Designing a minibinder against a GreA/GreB family elongation factor

A surface that mixes charged side chains, hydrophobic patches and exposed loop backbone poses an awkward problem: a binder has to cover the greasy parts without stranding polar groups that were comfortable in water. The site here, on a GreA/GreB family elongation factor from a Myxococcales bacterium, was such a surface. All structures and binding effects below were computed, and none was measured.

The target: MDKRALYETLKGIVRRDLATAVAAAKATKEGATHEENKPENDKDTRAIEASYLAGAQGERVRELEQTLAVLEALPSRALPPDAPVGAGAVVRLSTGRDELVCLVALAGGGLKTTFEGAPIQVVSTKSPLGSALVGAHVDDEVEVELGKTTRTYTVLSIE

The 84-residue starting binder: QSSDDDDDFNEAAWQRAADLLIERAANGGNADDDDDDDDDDDDDDDDDDDRERAVREARERLQSDYNMYQYYLRAAEEAERARA

Folding the sequences together gives this model.
Amino acid sequence: MDKRALYETLKGIVRRDLATAVAAAKATKEGATHEENKPENDKDTRAIEASYLAGAQGERVRELEQTLAVLEALPSRALPPDAPVGAGAVVRLSTGRDELVCLVALAGGGLKTTFEGAPIQVVSTKSPLGSALVGAHVDDEVEVELGKTTRTYTVLSIE
Amino acid sequence: QSSDDDDDFNEAAWQRAADLLIERAANGGNADDDDDDDDDDDDDDDDDDDRERAVREARERLQSDYNMYQYYLRAAEEAERARA
Repeated sequence: MDKRALYETLKGIVRRDLATAVAAAKATKEGATHEENKPENDKDTRAIEASYLAGAQGERVRELEQTLAVLEALPSRALPPDAPVGAGAVVRLSTGRDELVCLVALAGGGLKTTFEGAPIQVVSTKSPLGSALVGAHVDDEVEVELGKTTRTYTVLSIE
Repeated sequence: QSSDDDDDFNEAAWQRAADLLIERAANGGNADDDDDDDDDDDDDDDDDDDRERAVREARERLQSDYNMYQYYLRAAEEAERARA
């Protein structure tokens, strides 16, 4: 797999989402503080809605900034086949029925793309799956508790 | 430039990522890993101790991942030298 091209694809997605989130946060902040919205009253309702959007949008911006920085720090070299899973590993997993391809990273969990015809998702090392994967080797089975169920994944390959 | 292939580890990017991870840990603002709103209302009132613990844990994770990156880089360099 061309890991450099994968990282550039993911960074492109994150840069686009970051620009959108920044623009939205700026527009919400300007609307909340703009003086021409001085009608009668209902400032409380408008201020509450603007505060909620600015808070959630601001957190989204910081999350995307963190994700982008983490992606920029990832090594692009292929890993030896006997390397353990860690940040920067592309891991193919079997669920018994299907296969899952994950990029393990310090942040960015939930980021997804289709790369070279295959779906790939980023799995954070803080997530249940990511934390269970760190340190695993090819052919290991990892068990992940997801609420009341336990899922077992087999590591098919590490890149 | 050709140094991109030889410089697989970007120290500046690592430091920027580390700074952001530490800052978020210090602020307690990891919105995606804490879904309990009232767990932090116990009778312990030392925010400084909780912040210091969170920062220390983030540093330990960063150090562990840094060591793993260095291991990966050494393994790749050994594979390249074995071809020479």

Each step made replacements in the best binder so far, called the parent. The starting design had no reliable docked pose.

The first step put glutamine in place of Arg61, in the binder's third helix, where no contacts could yet be assigned. The variant was predicted to perform on par with the parent. It still lacked a reliable pose, and the replacement was dropped.

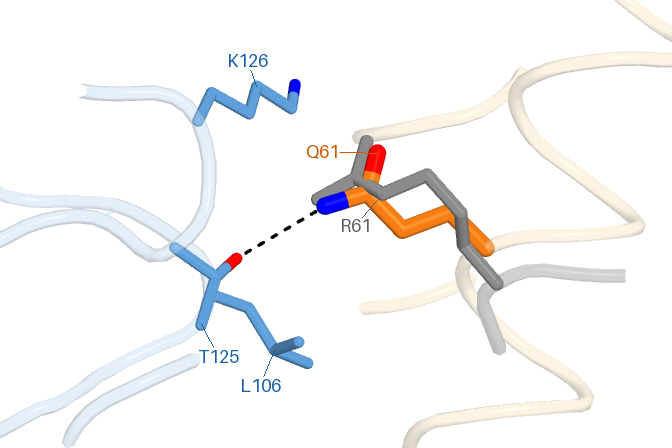
Glutamine in place of Arg61 near the target's Leu106, Thr125 and Lys126, with the old side chain gray, the new one orange and target residues blue. These views use one predicted model apiece and draw its polar contacts as dashes; the text goes by what most predictions agree on, which may be fewer bonds.

Next came serine in place of Tyr69, in the same helix and likewise without assignable contacts. This variant probably bound far more strongly, and it became the parent. The binder now docked, although Ser69 made no steady contact itself. Perhaps the bulky ring had obstructed the helix's approach, but the contacts did not establish that.

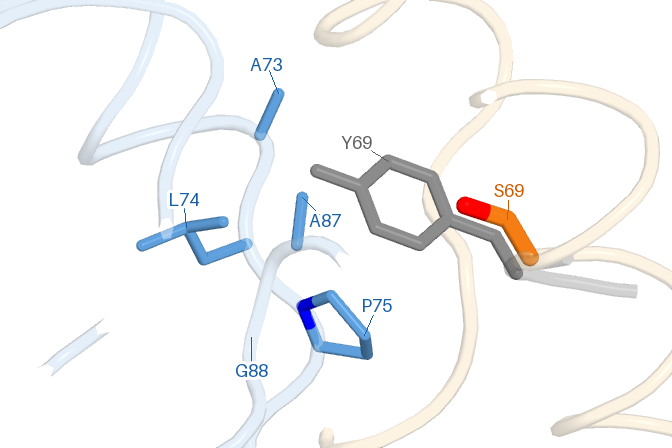
Serine in place of Tyr69, with the target's Ala73, Leu74, Pro75 and Ala87.

The third step put tyrosine in place of Leu21 in the second helix, with glutamine for Asp65 and leucine for Ala75 in the third. Leu21 had rested on the target's Gln66 and Leu106, Asp65 on Leu106, and Ala75 on nothing consistently. Predicted binding trailed that of the parent. Tyr21 kept only Leu106, Gln65 added Ala87, and Leu75 reached Pro80 and Ala83. However, the binder's Arg61 lost its hydrogen bonds, and its Asp7 lost a backbone bond to the target's Arg77. The extra bulk may have pried these polar contacts apart.

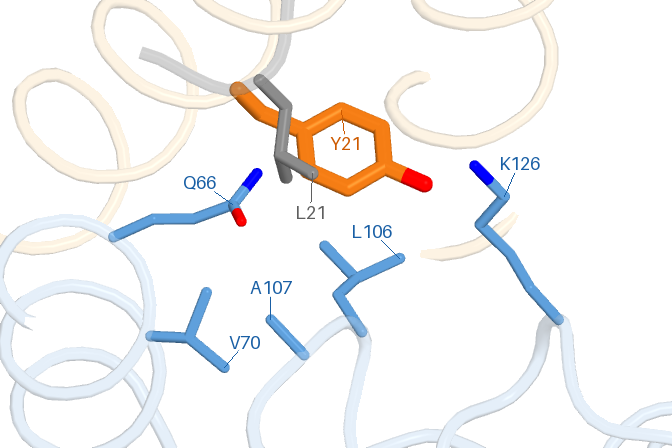
Tyrosine in place of Leu21, with the target's Gln66, Val70 and Leu106.

The fourth step tried serine in place of Asp5, aspartate for Ala17 and valine for Ala75. Only Ala17, in the second helix, had steady partners, the target's Ala69 and Val70. With these replacements, recognition was expected to deteriorate sharply. No reliable pose remained. Pressing a carboxylate onto that nonpolar patch was a plausible cause, though it was not tested alone.

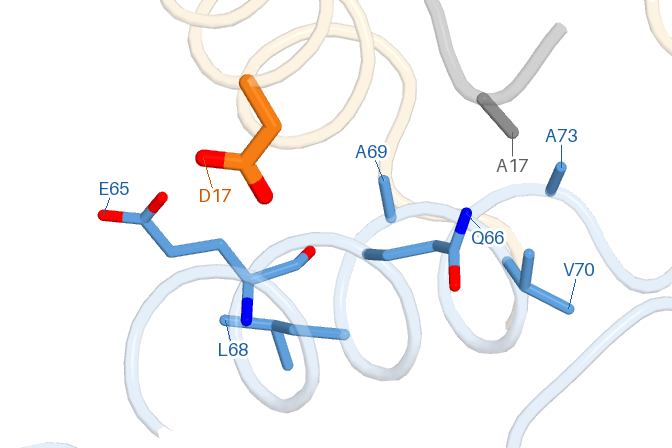
Aspartate in place of Ala17, overlaid on the parent's pose near the target's Ala69 and Val70.

The fifth step returned to glutamine in place of Arg61. In the docked parent, the arginine hydrogen-bonded to the target's Leu106 backbone and Thr125, and lay against Lys126. The variant's affinity was estimated to be far lower. Gln61 still touched all these residues and bonded to Thr125, but lost the backbone bond, suggesting that arginine's reach and hydrogen-bond donors mattered. The first step had presumably had no settled interface to disrupt.

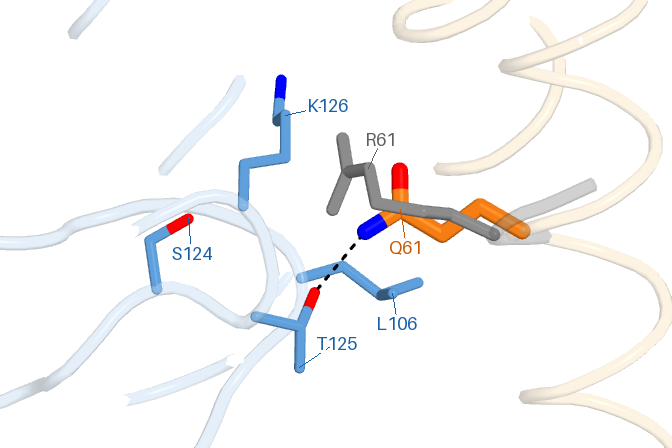
Glutamine in place of Arg61, with the target's Leu106, Thr125 and Lys126.

The sixth step combined histidine in place of Asp7, tryptophan for Arg61 and valine for Tyr72. Asp7, in the first helix, had paired backbone to backbone with the target's Ser76 and Arg77, and Arg61 had held the contacts just described. Tyr72, in the third helix, had packed against Leu79 and Gly86 and hydrogen-bonded to the backbone of Pro84 and Gly86. Carrying all three, the binder was severely impaired in modelled binding. The pose shifted, His7 turned to Arg4, Trp61 kept only Lys126 and Val72 only Leu79. Several anchors went together, so none could be blamed alone.

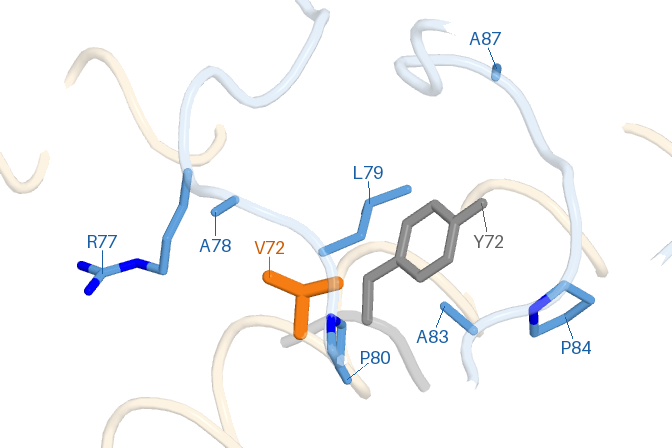
Valine in place of Tyr72, with the target's Leu79, Ala83 and Pro84.

The seventh step put glutamine in place of Asp5, phenylalanine for Leu62 and tryptophan for Glu80. Asp5 had no steady partner, while in the third helix Leu62 grazed the target's Leu106 and Glu80 grazed Arg77. The variant was predicted to perform far worse than the parent. Reliable docking was lost, possibly because the large rings did not fit, but no contacts remained to show why.

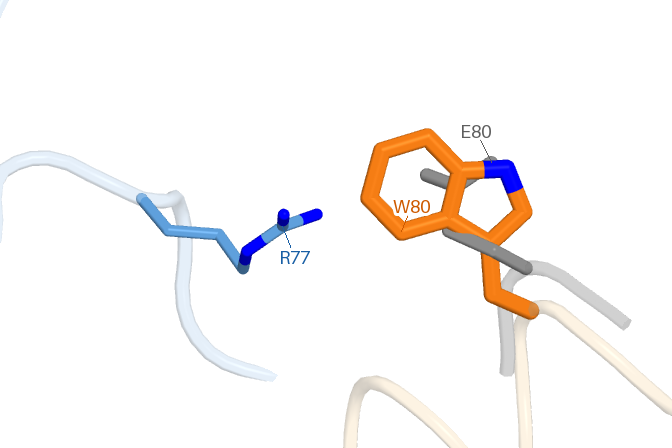
Tryptophan in place of Glu80, overlaid on the parent's pose beside the target's Arg77.

Then came serine in place of Arg61, the binder's link to the target's Leu106, Thr125 and Lys126. This variant probably bound far less strongly. Ser61 merely brushed Leu106. Like glutamine, it was polar but apparently too short to do arginine's job.

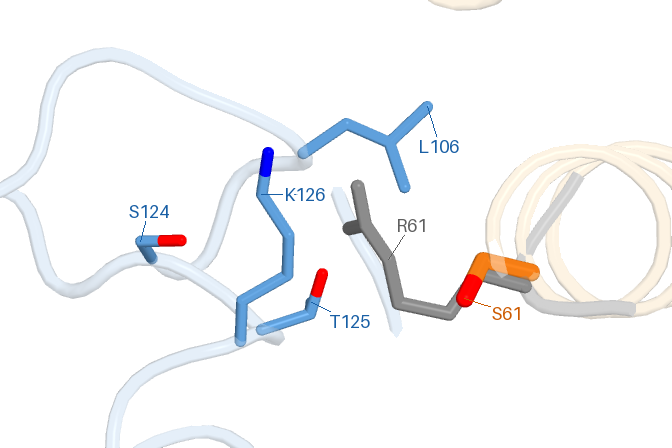
Serine in place of Arg61, with the target's Leu106, Thr125 and Lys126.

The ninth step put leucine in place of Tyr72, which had both packed against the target and bonded to its Pro84 and Gly86 backbone. Computed binding fell short of the parent's. Leu72 packed against Leu79 and Pro84 but made no hydrogen bonds, suggesting that hydrophobic contact could not make up for the tyrosine hydroxyl.

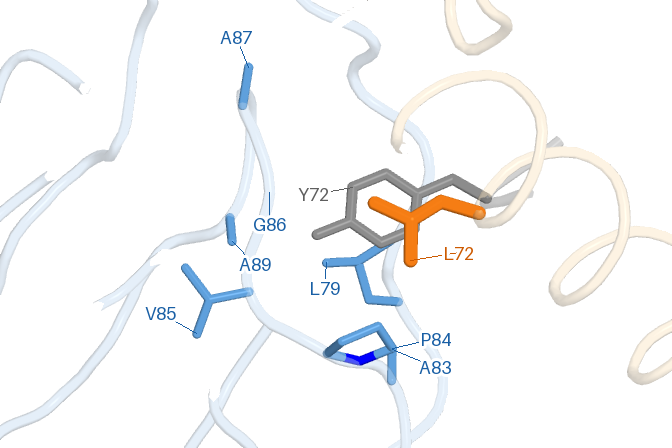
Leucine in place of Tyr72, with the target's Leu79, Pro84 and Gly86.

The tenth step brought glutamate in place of Asp6, glutamate for Asn67 and asparagine for Met68. Asp6 had formed a salt bridge with the target's Arg4, Asn67 had no steady partner, and Met68 had rested on Pro84. Recognition was expected to deteriorate. Neither glutamate found a partner, and Asn68 only skimmed Pro84 and Gly86. The binder's Tyr72 also stopped packing on Gly86, and its Ala76 on Arg77. These scattered losses probably added up.

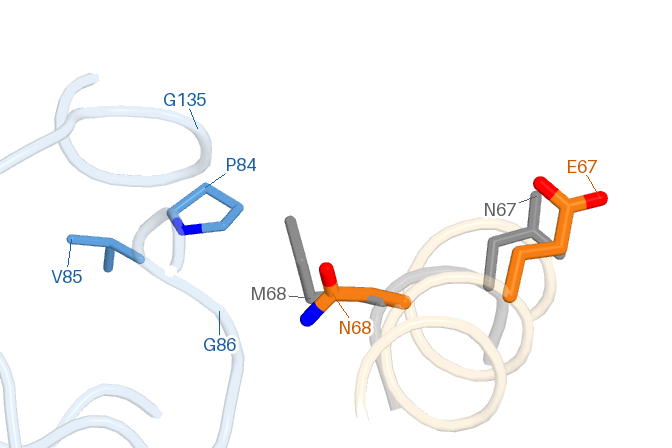
Asparagine in place of Met68 and glutamate in place of Asn67, with the target's Pro84, Val85 and Gly86.

The eleventh step joined tryptophan in place of Asp8, tyrosine for Ala17 and glutamine for Arg61. Asp8, in a loop, had formed a salt bridge with the target's Arg77, Ala17 had sat on Ala69 and Val70, and Arg61 had bonded to Leu106 and Thr125. Affinity was estimated to be far below the parent's. In a shifted pose, Trp8 only packed against Arg77, Tyr17 spread over Gln66, Val70 and Leu106, and Gln61 kept just Lys126. Gln61 had been very costly alone, so the other two could not be judged.

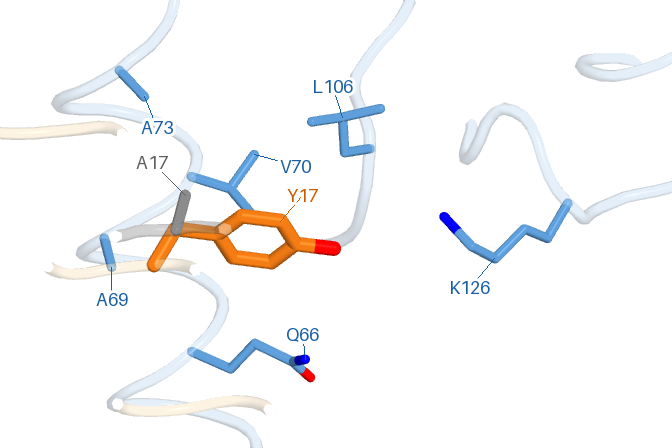
Tyrosine in place of Ala17, with the target's Gln66, Ala69, Val70 and Leu106.

The twelfth step put isoleucine in place of Leu21, aspartate for Glu80 and glutamine for the C-terminal Ala84. Leu21 had packed on the target's Gln66 and Leu106, Glu80 had grazed Arg77, and Ala84 had no steady contact. Carrying these, the binder was improved in predicted binding and became the parent. Ile21 kept both partners, Gln84 found none, and Asp80 formed a salt bridge with Arg77. The binder's Arg61 also gained packing on Thr125. The shorter acid may have placed its charge better, though its effect was not isolated.

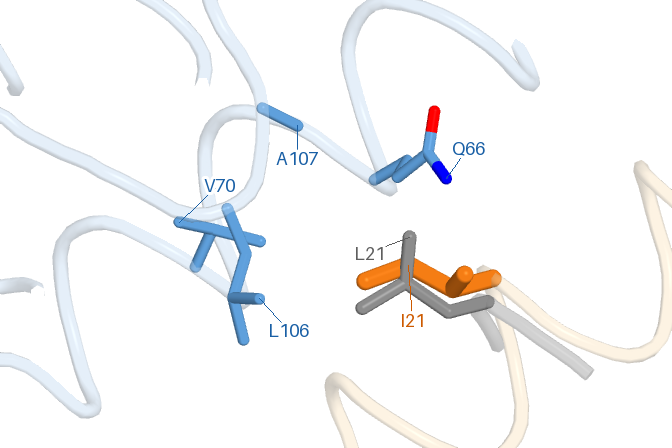
Isoleucine in place of Leu21, with the target's Gln66, Val70 and Leu106.

The thirteenth step tried glycine in place of Asp7, alanine for Asn30 and asparagine for Met68. Asp7 now had a salt bridge to the target's Arg4 besides its contacts with Ser76 and Arg77, Asn30 sat unengaged in a loop, and Met68 lay on Pro84. The variant was predicted to perform on par with the parent and was not kept. Gly7 lost the salt bridge but preserved the backbone bonds, Ala30 stayed unengaged, and Asn68 brushed Pro84, Gly86 and Ala87. Position 7 seemed to work mainly through its backbone.

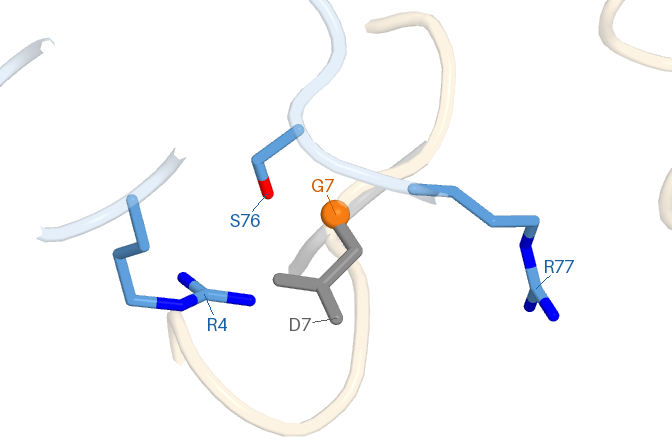
Glycine in place of Asp7, with the target's Arg4, Ser76 and Arg77.

Next was glutamate in place of Asp43, which lay in the binder's acidic loop without steady target contact. The variant probably bound about as strongly, and the parent stayed. Glu43 found no partner either, as one would expect away from the interface.

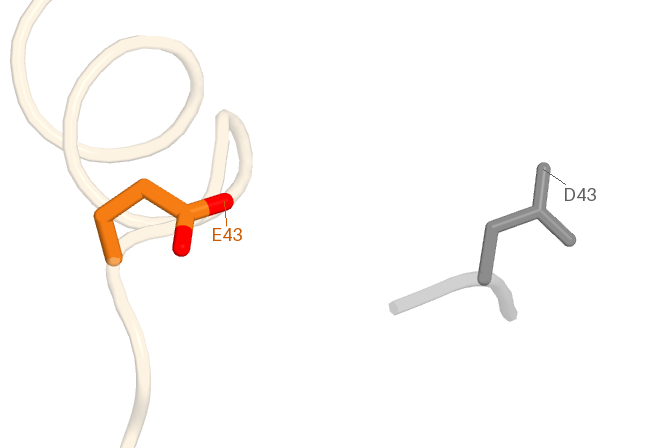
Glutamate in place of Asp43, with the parent overlaid on the variant's pose and no target residue close enough to draw.

The fifteenth step put aspartate in place of Arg24, a second-helix residue that had packed against the target's Arg62, Glu63 and Gln66 and hydrogen-bonded to Gln66. Modelled binding resembled that of the parent, which was retained. Asp24 only grazed Gln66, so the arginine's contacts had apparently contributed little.

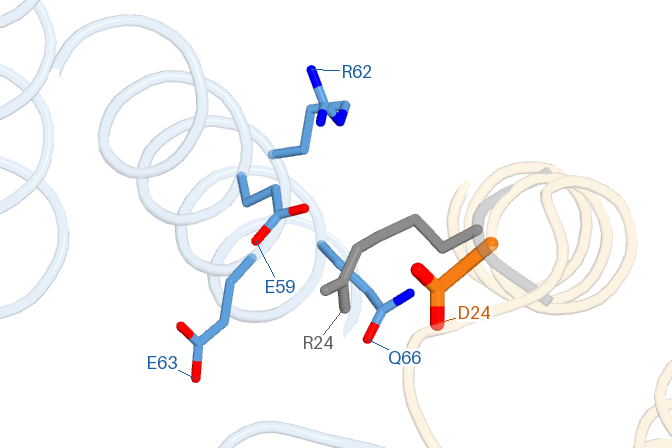
Aspartate in place of Arg24, with the target's Arg62, Glu63 and Gln66.

The best design was therefore the one from the twelfth step, carrying Ile21, Ser69, Asp80 and Gln84. It had a confidently modelled interface and was predicted to bind far better than the start.

Its sequence: QSSDDDDDFNEAAWQRAADLIIERAANGGNADDDDDDDDDDDDDDDDDDDRERAVREARERLQSDYNMSQYYLRAAEEADRARQ

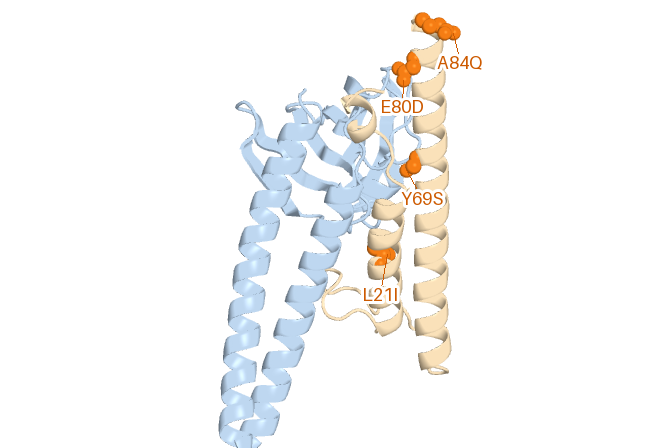
The whole final complex, with the target pale blue, the binder pale orange and side chains that differ from the start as orange spheres.

Overall, the predictions favored serine over tyrosine at binder position 69, arginine at 61 to reach the target's Leu106 backbone and Thr125, and tyrosine at 72 to bond with the Pro84 and Gly86 backbone. Single replacements supported each of these. Less directly, they favored a small nonpolar residue at 17 against the target's Ala69 and Val70, an aliphatic one at 21 against Gln66 and Leu106, aspartates at 8 and 80 beside Arg77, and backbone pairing from position 7 to Ser76 and Arg77. Binder positions 24 and 43 tolerated the replacements tried. The things to avoid were shorter side chains at 61, aliphatic ones at 72 and, judging only from combined replacements, charge at 17 or large rings where the parent had smaller residues.